The starting design is a 122-residue nanobody (VHH) directed at a PvuRts1 I-like SET and RING associated domain-containing protein from Spiroplasma, possibly a single domain of it.

Target sequence: MSNSLIHEILKKKEITTDDRITFRTILDVISSLFTDENNISSLTGTYKISENEQVWFPNFVLDKNREKEILNGYATYPSKDLTKIFQVDTHKTTENRIKLSQKQKNLNLVVFGKFFEKEKIGYHFLGVFVFDRFADEDCKVMVYKRISKKCMLR

Starting design: QVQLQESGGGLVQAGDSLRLSCTTSGSSLSGLSVGWFRQAPGEEREFGASISWSGRTNYADSVKGRFTISRDNAKNTVYLQMNSLKAEDTAVYYCAADRGFNTDEEEVYPYWGQGTQVTVSS

Here is the predicted structure of the unmutated complex.
């Protein structure tokens, strides 16, 4: 990965899905794009940027493993056109899934998804997403939709 | 490994009815949710109808009231009864199955049939 790509992104103060940059670690994303200092205080789960904005680092299951991981009760993967993210969780009750969705209402998620396919291993910026809906009656499948291909950097 | 085979497609006139079948093999239908999707030439595949393992049904607005999905677990078959067919119903119809989700999201379904052509002429 070239530092020249990161410098161009920082100069224009935005990252887009067209930038084609790949990060190896969550730390690389945060230190490169979301802090001007070496003070990295939160590297677990989602990372709050503002009242209504967090960074999300989902691990995407391999396409060939999708059925197996769904049967094991947990899978996160994007749609083929990358406009949606599906989050399957059969370990939680419908009530707890609904409560989680309510906490995500009006929350913009800046997504850097981790791919495990050989040709694109690593974290890729996919855009800004919001929780959209449950795809099923028992609320086992959360659907997030992309609302922007770009995110402004501070 | 679940295998699905559609049948019952063909050429019909507008206003006619047609019944599609989706037969499962390699696993019992009784534990599966099944959806019907369709794809017209040059268009994205779209949801038509689905039925859960327990018999709960969902329909796309474009077919609600005209299509009826049903299941016969003893025959390992899901049916799509299509009434009052219109030219815009012309498409390849696919059945799909998963283990537990009754959903209109095609990318949740791991198992798919090969499709059957339905052509509605005026």
């Amino acid at each position: 990965m070239s530092n020249s790509l990161i410098h161009e992104i920082l100069k224009k103060k935005e990252i887009t899905t067209d930038d084609r940059i790949t990060f190896r670690t969550i730390l690389d994303v945060i230190s490169s794009l979301f802090t001007d200092e070496n003070n990295i205080s939160s590297l677990t789960g989602t990372y709050k940027i503002s009242e209504n904005e967090q960074v999300w680092f989902p691990n995407f299951v391999l396409d060939k493993n999708r059925e197996k991981e769904i049967l094991n009760g947990y899978a996160t993967y994007p749609s083929k056109d990358l406009t949606k993210i599906f989050q399957v969780d059969t370990h939680k009750t419908t009530e707890n899934r609904i409560k989680l969705s309510q906490k995500q209402k009006n929350l913009n998620l800046v997504v850097f998804g981790k791919f495990f396919e050989k040709e694109k291993i690593g974290y890729h910026f996919l855009g800004v997403f919001v929780f959209d809906r449950f795809a099923d009656e028992d609320c086992k499948v959360m659907v997030y939709k992309r609302i922007s291909k770009k995110c402004m950097l501070r | 490994q679940v295998q699905l085979q559609e049948s019952g497609g063909g050429l019909v006139q507008a206003g006619d009815s047609l019944r599609l079948s989706c037969t499962t093999s390699g696993s019992s239908l009784s534990g599966l949710s099944v959806g019907w999707f369709r794809q017209a030439p040059g268009e994205e595949r779209e949801f038509g109808a689905s039925i859960s393992w327990s018999g709960r049904t969902n329909y796309a607005d474009s077919v609600k009231g005209r299509f009826t999905i049903s299941r016969d677990n003893a025959k390992n078959t899901v049916y799509l009864q299509m009434n009052s067919l219109k030219a815009e119903d012309t498409a390849v119809y696919y059945c799909a199955a998963d283990r537990g989700f009754n959903t209109d999201e095609e990318e949740v379904y791991p198992y798919w049939g090969q499709g059957t052509q339905v052509t509605v002429s005026s």

Residues are numbered sequentially along each chain, not by an antibody scheme. All structures, and the effect of every substitution, are inferred from computational predictions rather than measured.

The binder sits on the target mainly through CDR3. Its F101 lies against target I70, V88, T90, K140 and V141, and its T103 hydrogen-bonds to the backbone of target A135. Binder D104 and E105 form salt bridges with target R133, and E105 also pairs with target K84. Binder E107 runs along target Y77, S79 and K80, while binder R99, P110 and Y111 meet the target helix carrying E67 and L71. From CDR2, R56 pairs with target E137 and D138.

## Mutant 1: E107->D/V108->L

With E107->D/V108->L, predicted binding is essentially unchanged. The shorter aspartate keeps its contacts with target S79, K80 and F86 but loses the backbone hydrogen bond to Y77. Leucine touches target V141, as valine does, and also reaches Y77 and F86, which may offset that loss. The starting design remains the parent sequence, the best so far on which each mutant is built.

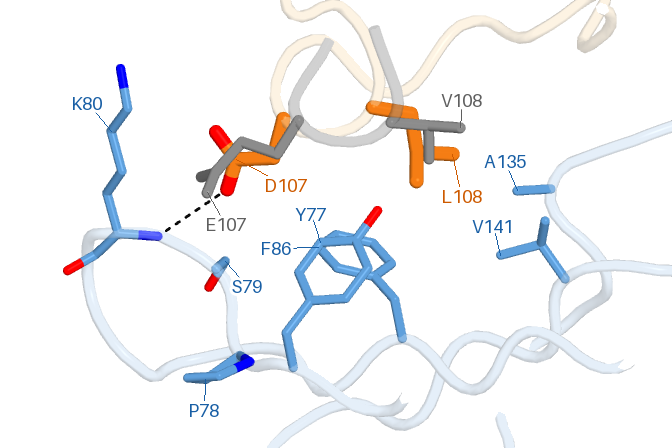
E107->D/V108->L beside target Y77, S79, K80, F86 and V141, with old side chains gray, new ones orange and target residues blue. Throughout, dashed lines are the polar contacts of just the one model drawn; the discussion ignores those that don't recur across predictions.

## Mutant 2: E107->W

E107->W ranks far lower than the parent sequence. The mutant has no reliably predicted binding position, so its contacts are unknown. A bulky indole may fit poorly where glutamate lies against target S79 and F86 and hydrogen-bonds to the K80 backbone.

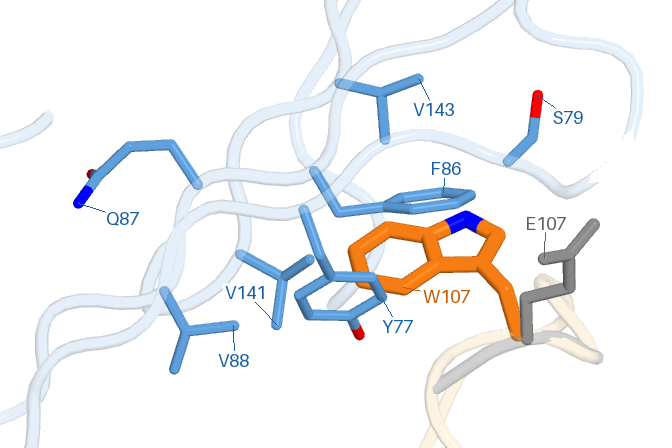
E107->W overlaid on the parent's pose, near target Y77, S79 and F86.

## Mutant 3: E107->Q/V108->Y

Predicted binding is greatly reduced by E107->Q/V108->Y, and the arrangement of the complex becomes uncertain. Losing the charge near target K80, crowding target V141 with a tyrosine, or both could be responsible.

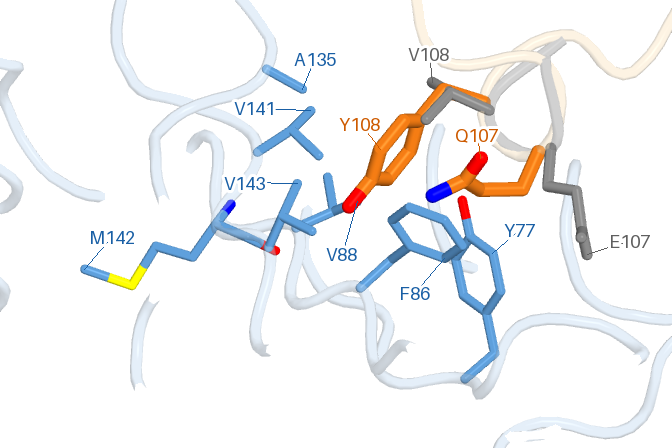
E107->Q/V108->Y overlaid on the parent's pose, with target Y77, F86 and V141.

## Mutant 4: F101->H/E105->F

The pair F101->H/E105->F is computed to be unfavorable. Histidine touches only target D136, giving up the largely nonpolar patch around I70, V88 and V141. Binder F105 still lies against target F86, A135 and V143 but cannot form salt bridges with K84 and R133. Either loss could explain the result.

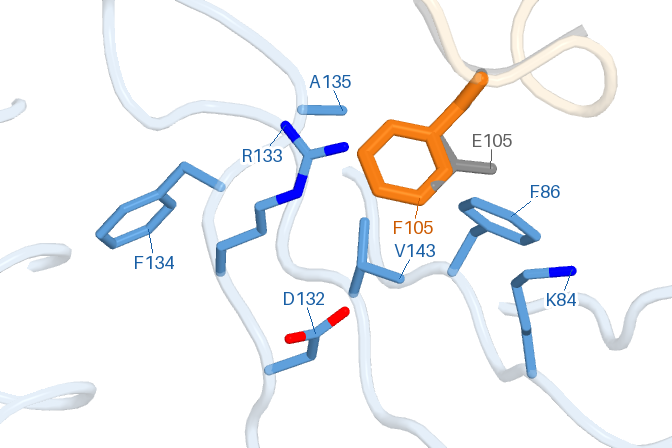
E105->F among target K84, F86, R133, A135 and V143.

## Mutant 5: R56->G/E105->F

R56->G/E105->F ranks about level with the parent sequence and is not carried forward. Glycine gives up the salt bridges to target E137 and D138. Binder F105 packs as in mutant 4, while binder E107 takes over the pairing with target K84. Since E105->F is tolerated here, F101->H is the likelier liability in mutant 4, although it is not tested alone.

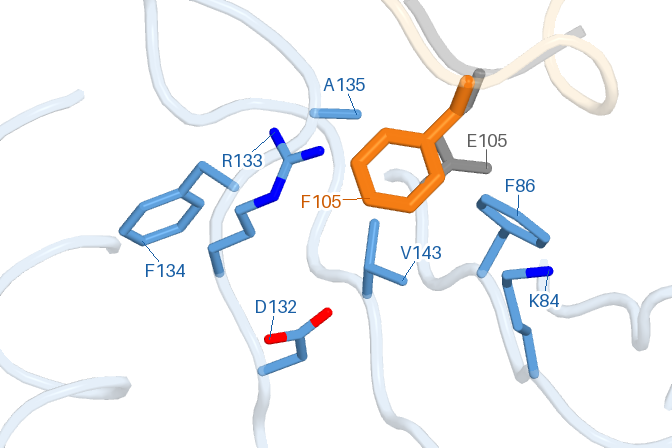
E105->F with target K84, F86, R133 and V143.

## Mutant 6: S33->A

S33->A, in CDR1, is computed to be strongly unfavorable. The serine has no stable contact with the target, and the mutant cannot be placed with confidence, so contacts do not explain the drop. The hydroxyl may help support the binder's own loops.

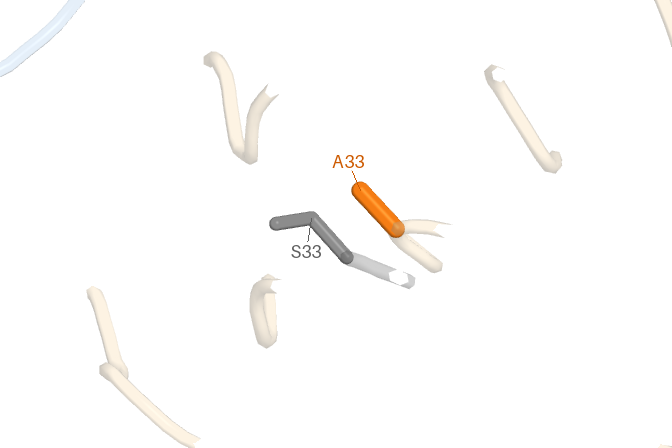
S33->A, with no target residue near enough to be drawn.

## Mutant 7: R56->N/T103->L

With R56->N/T103->L, predicted binding is sharply reduced, and no dependable complex emerges. Mutant 5 tolerates losing binder R56, so suspicion falls on T103->L, which replaces a small polar residue bonded to the target A135 backbone with a larger nonpolar one. A cost from asparagine is not excluded.

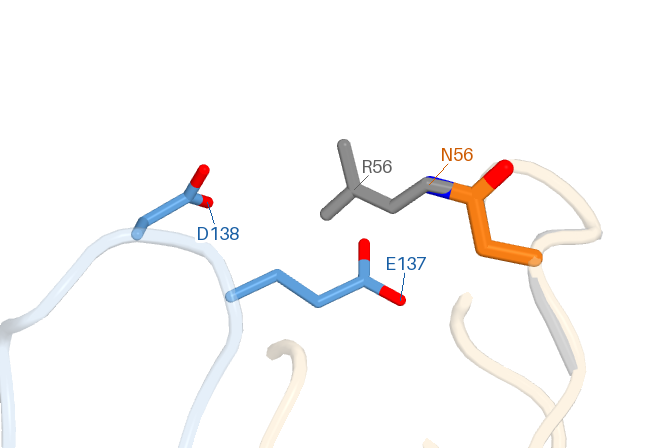
R56->N overlaid on the parent's pose, beside target E137 and D138.

## Mutant 8: T103->A/E107->D

T103->A/E107->D ranks lower, and its placement on the target is unresolved. Alanine has no hydroxyl to offer the backbone of target A135. This again suggests that binder T103 matters, although the earlier tolerance of E107->D may depend on the accompanying V108->L.

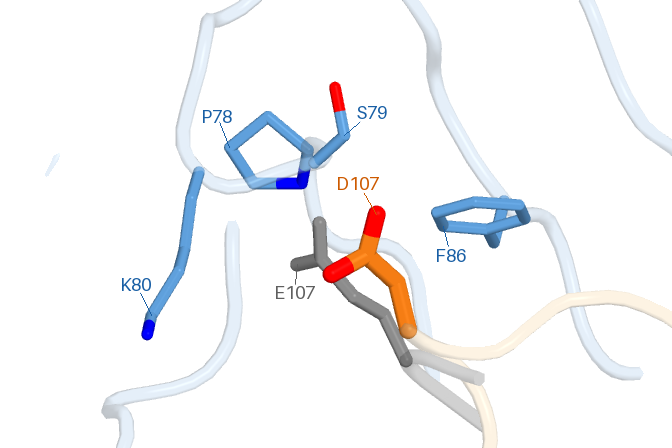
E107->D near target P78, S79, K80 and F86.

## Mutant 9: P110->A

The single substitution P110->A greatly reduces predicted binding. Proline rests against target E67 in the parent sequence, whereas the mutant has no well-defined binding mode. The ring may contribute both packing and a restraint on the shape of CDR3.

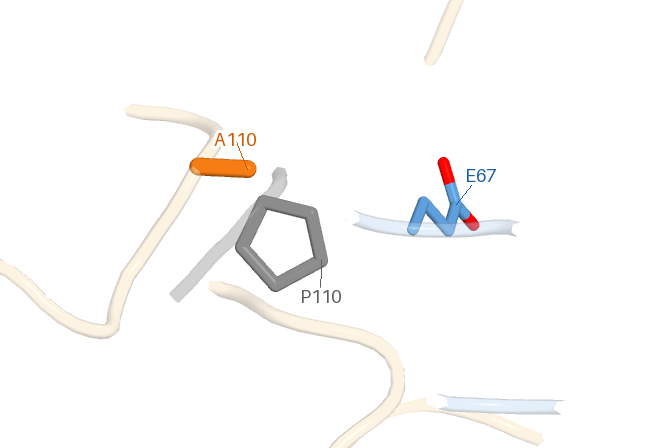
P110->A beside target E67.

## Mutant 10: R56->L/Y111->N

R56->L/Y111->N is computed to be highly unfavorable, with no trustworthy pose. The pair replaces both the arginine that pairs with target E137 and D138 and the tyrosine that packs against and hydrogen-bonds to target E67. Their separate costs cannot be assigned.

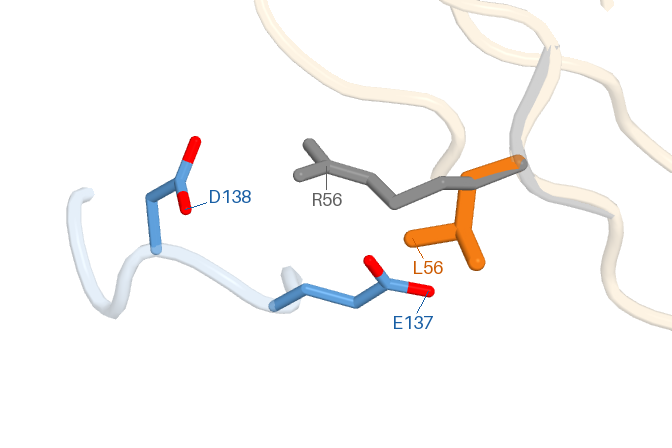
R56->L overlaid on the parent's pose, near target E137 and D138.

## Mutant 11: P110->Y

Predicted binding is reduced by P110->Y. Tyrosine lies against target R66 instead of E67, which now pairs with binder R99, and binder E107 loses its backbone hydrogen bond to target Y77. The penalty is smaller than for alanine, perhaps because the new contacts partly make up for the missing proline.

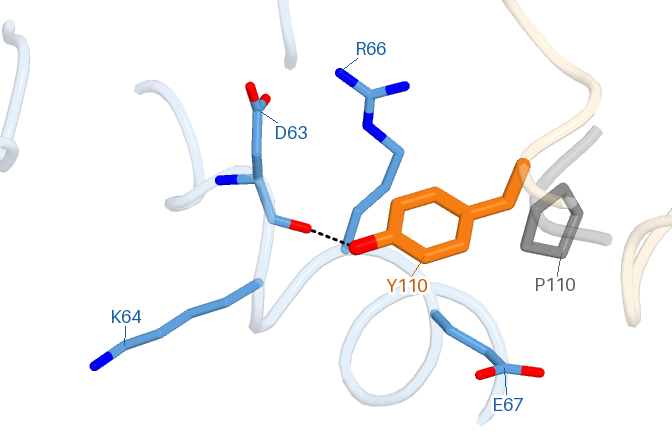
P110->Y with target D63, K64, R66 and E67.

## Mutant 12: Y111->G

Y111->G ranks lower than the parent sequence. Glycine loses the tyrosine's packing and hydrogen bond with target E67 and may also loosen the loop. New contacts elsewhere, including a salt bridge from binder E107 to target R66, apparently do not compensate.

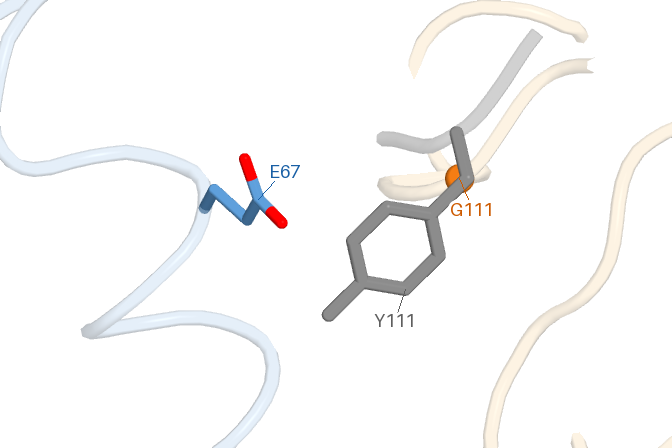
Y111->G next to target E67.

## Mutant 13: N58->R/N102->W

For N58->R/N102->W, predicted binding is greatly reduced and the docking is uncertain. In the parent sequence, binder N58 makes no persistent target contact, and N102 only grazes target A135, D136 and E137. Tryptophan may be too large beside that loop, but this mutant cannot separate the two substitutions.

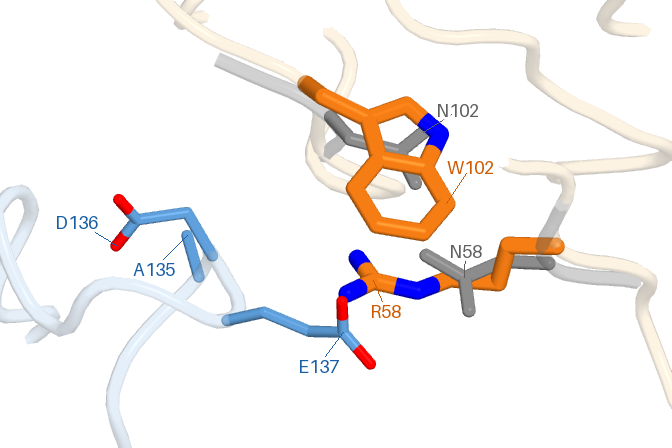
N58->R/N102->W with target A135, D136 and E137.

## Mutant 14: F101->R/E105->Q

F101->R/E105->Q ranks far lower, and its contacts cannot be read reliably. Arginine would bring a charge to the nonpolar patch formed by target I70, V88 and V141, consistent with a preference for phenylalanine there. Glutamine would also forfeit the salt bridges to target K84 and R133.

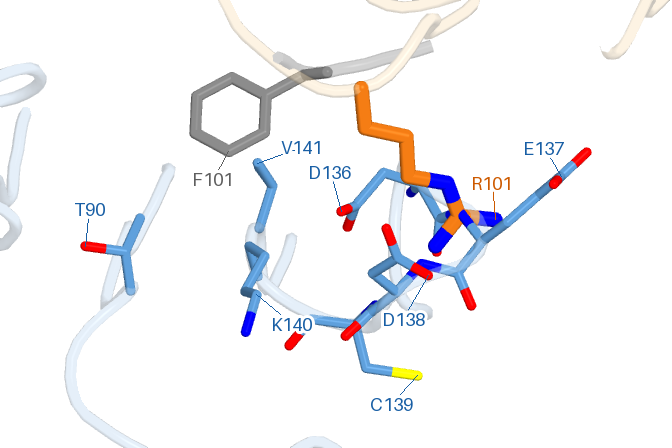
F101->R overlaid on the parent's pose, near target T90, D136, K140 and V141.

## Mutant 15: D98->N

Predicted binding is improved by D98->N, and this mutant becomes the parent sequence. Neither side chain holds a stable contact with the target, so the interface offers no direct explanation. Removing a charge while keeping nearly the same shape may favor the bound conformation of the acidic CDR3.

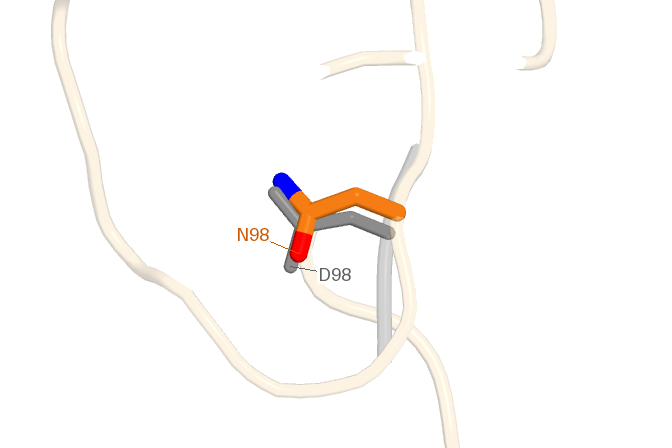
D98->N, with no target residue close enough to appear.

## Mutant 16: D104->E

On the new parent sequence, D104->E is computed to be strongly unfavorable. Aspartate forms a salt bridge with target R133, whereas the glutamate mutant has no convincing placement. Because the charge is the same, side-chain length or local loop geometry probably matters here.

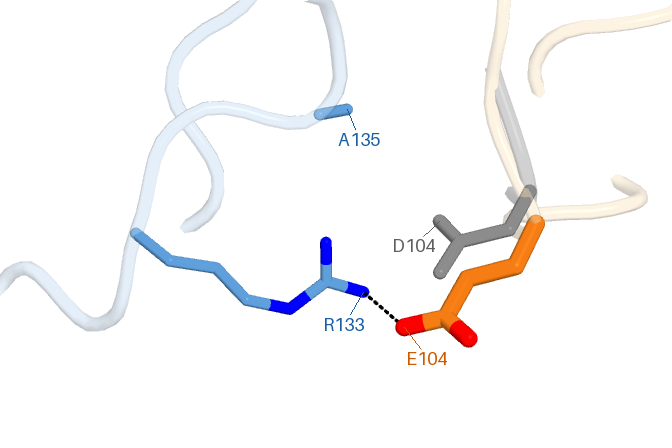
D104->E beside target R133 and A135.

## Mutant 17: N58->R/G100->L

N58->R/G100->L ranks higher, and both substitutions are carried forward. Leucine lies against target I70 and L71, where glycine makes no lasting contact. Binder R58 comes near target R133, a potentially repulsive pairing, and binder T103 loses its packing against target A135. Covering the hydrophobic helix surface is the more plausible source of the gain, though neither substitution is isolated. The tolerance of N58->R here also points to N102->W as the likelier problem in mutant 13.

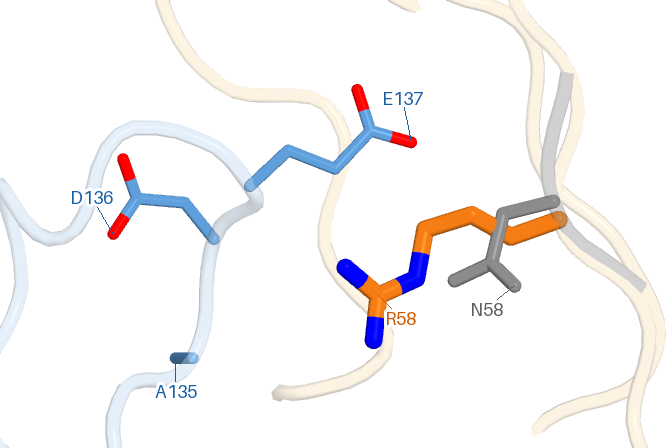
N58->R with target A135, D136 and E137.

## The final design and what the target favors

The best design carries N58->R/D98->N/G100->L and ranks far higher than the start, with an interface predicted at moderate confidence.

Final design: QVQLQESGGGLVQAGDSLRLSCTTSGSSLSGLSVGWFRQAPGEEREFGASISWSGRTRYADSVKGRFTISRDNAKNTVYLQMNSLKAEDTAVYYCAANRLFNTDEEEVYPYWGQGTQVTVSS

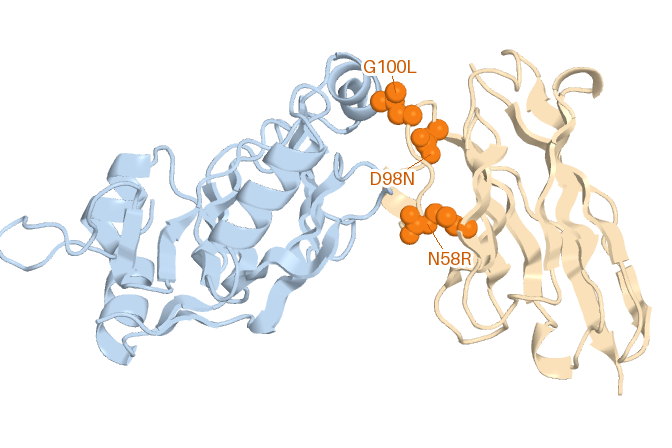
The final complex, with the target pale blue, the binder pale orange and the side chains of N58->R/D98->N/G100->L as orange spheres.

The predictions favor a CDR3 that covers the target's nonpolar surface, with binder F101 against target I70, V88 and V141 and binder L100 against target I70 and L71. Around this core they favor closely fitted polar residues: aspartate at binder 104 for target R133, probably threonine at 103 for the target A135 backbone, and probably an acidic residue at 107 beside target S79 and K80. Binder P110 and Y111 are preferred at target E67, which also pairs with binder R99 in the final complex. Away from direct contact, the binder fares better with serine than alanine at 33, and with asparagine than aspartate at 98.

Not every salt bridge appears essential, since those of binder R56 and E105 can be lost together with little predicted change when glycine and phenylalanine take their places. The predictions argue against lengthening binder D104, replacing P110, removing the Y111 side chain or placing tryptophan at 107. On the weaker evidence of paired substitutions, they also disfavor polar or charged residues at binder 101 and large aromatics at 102 or 108.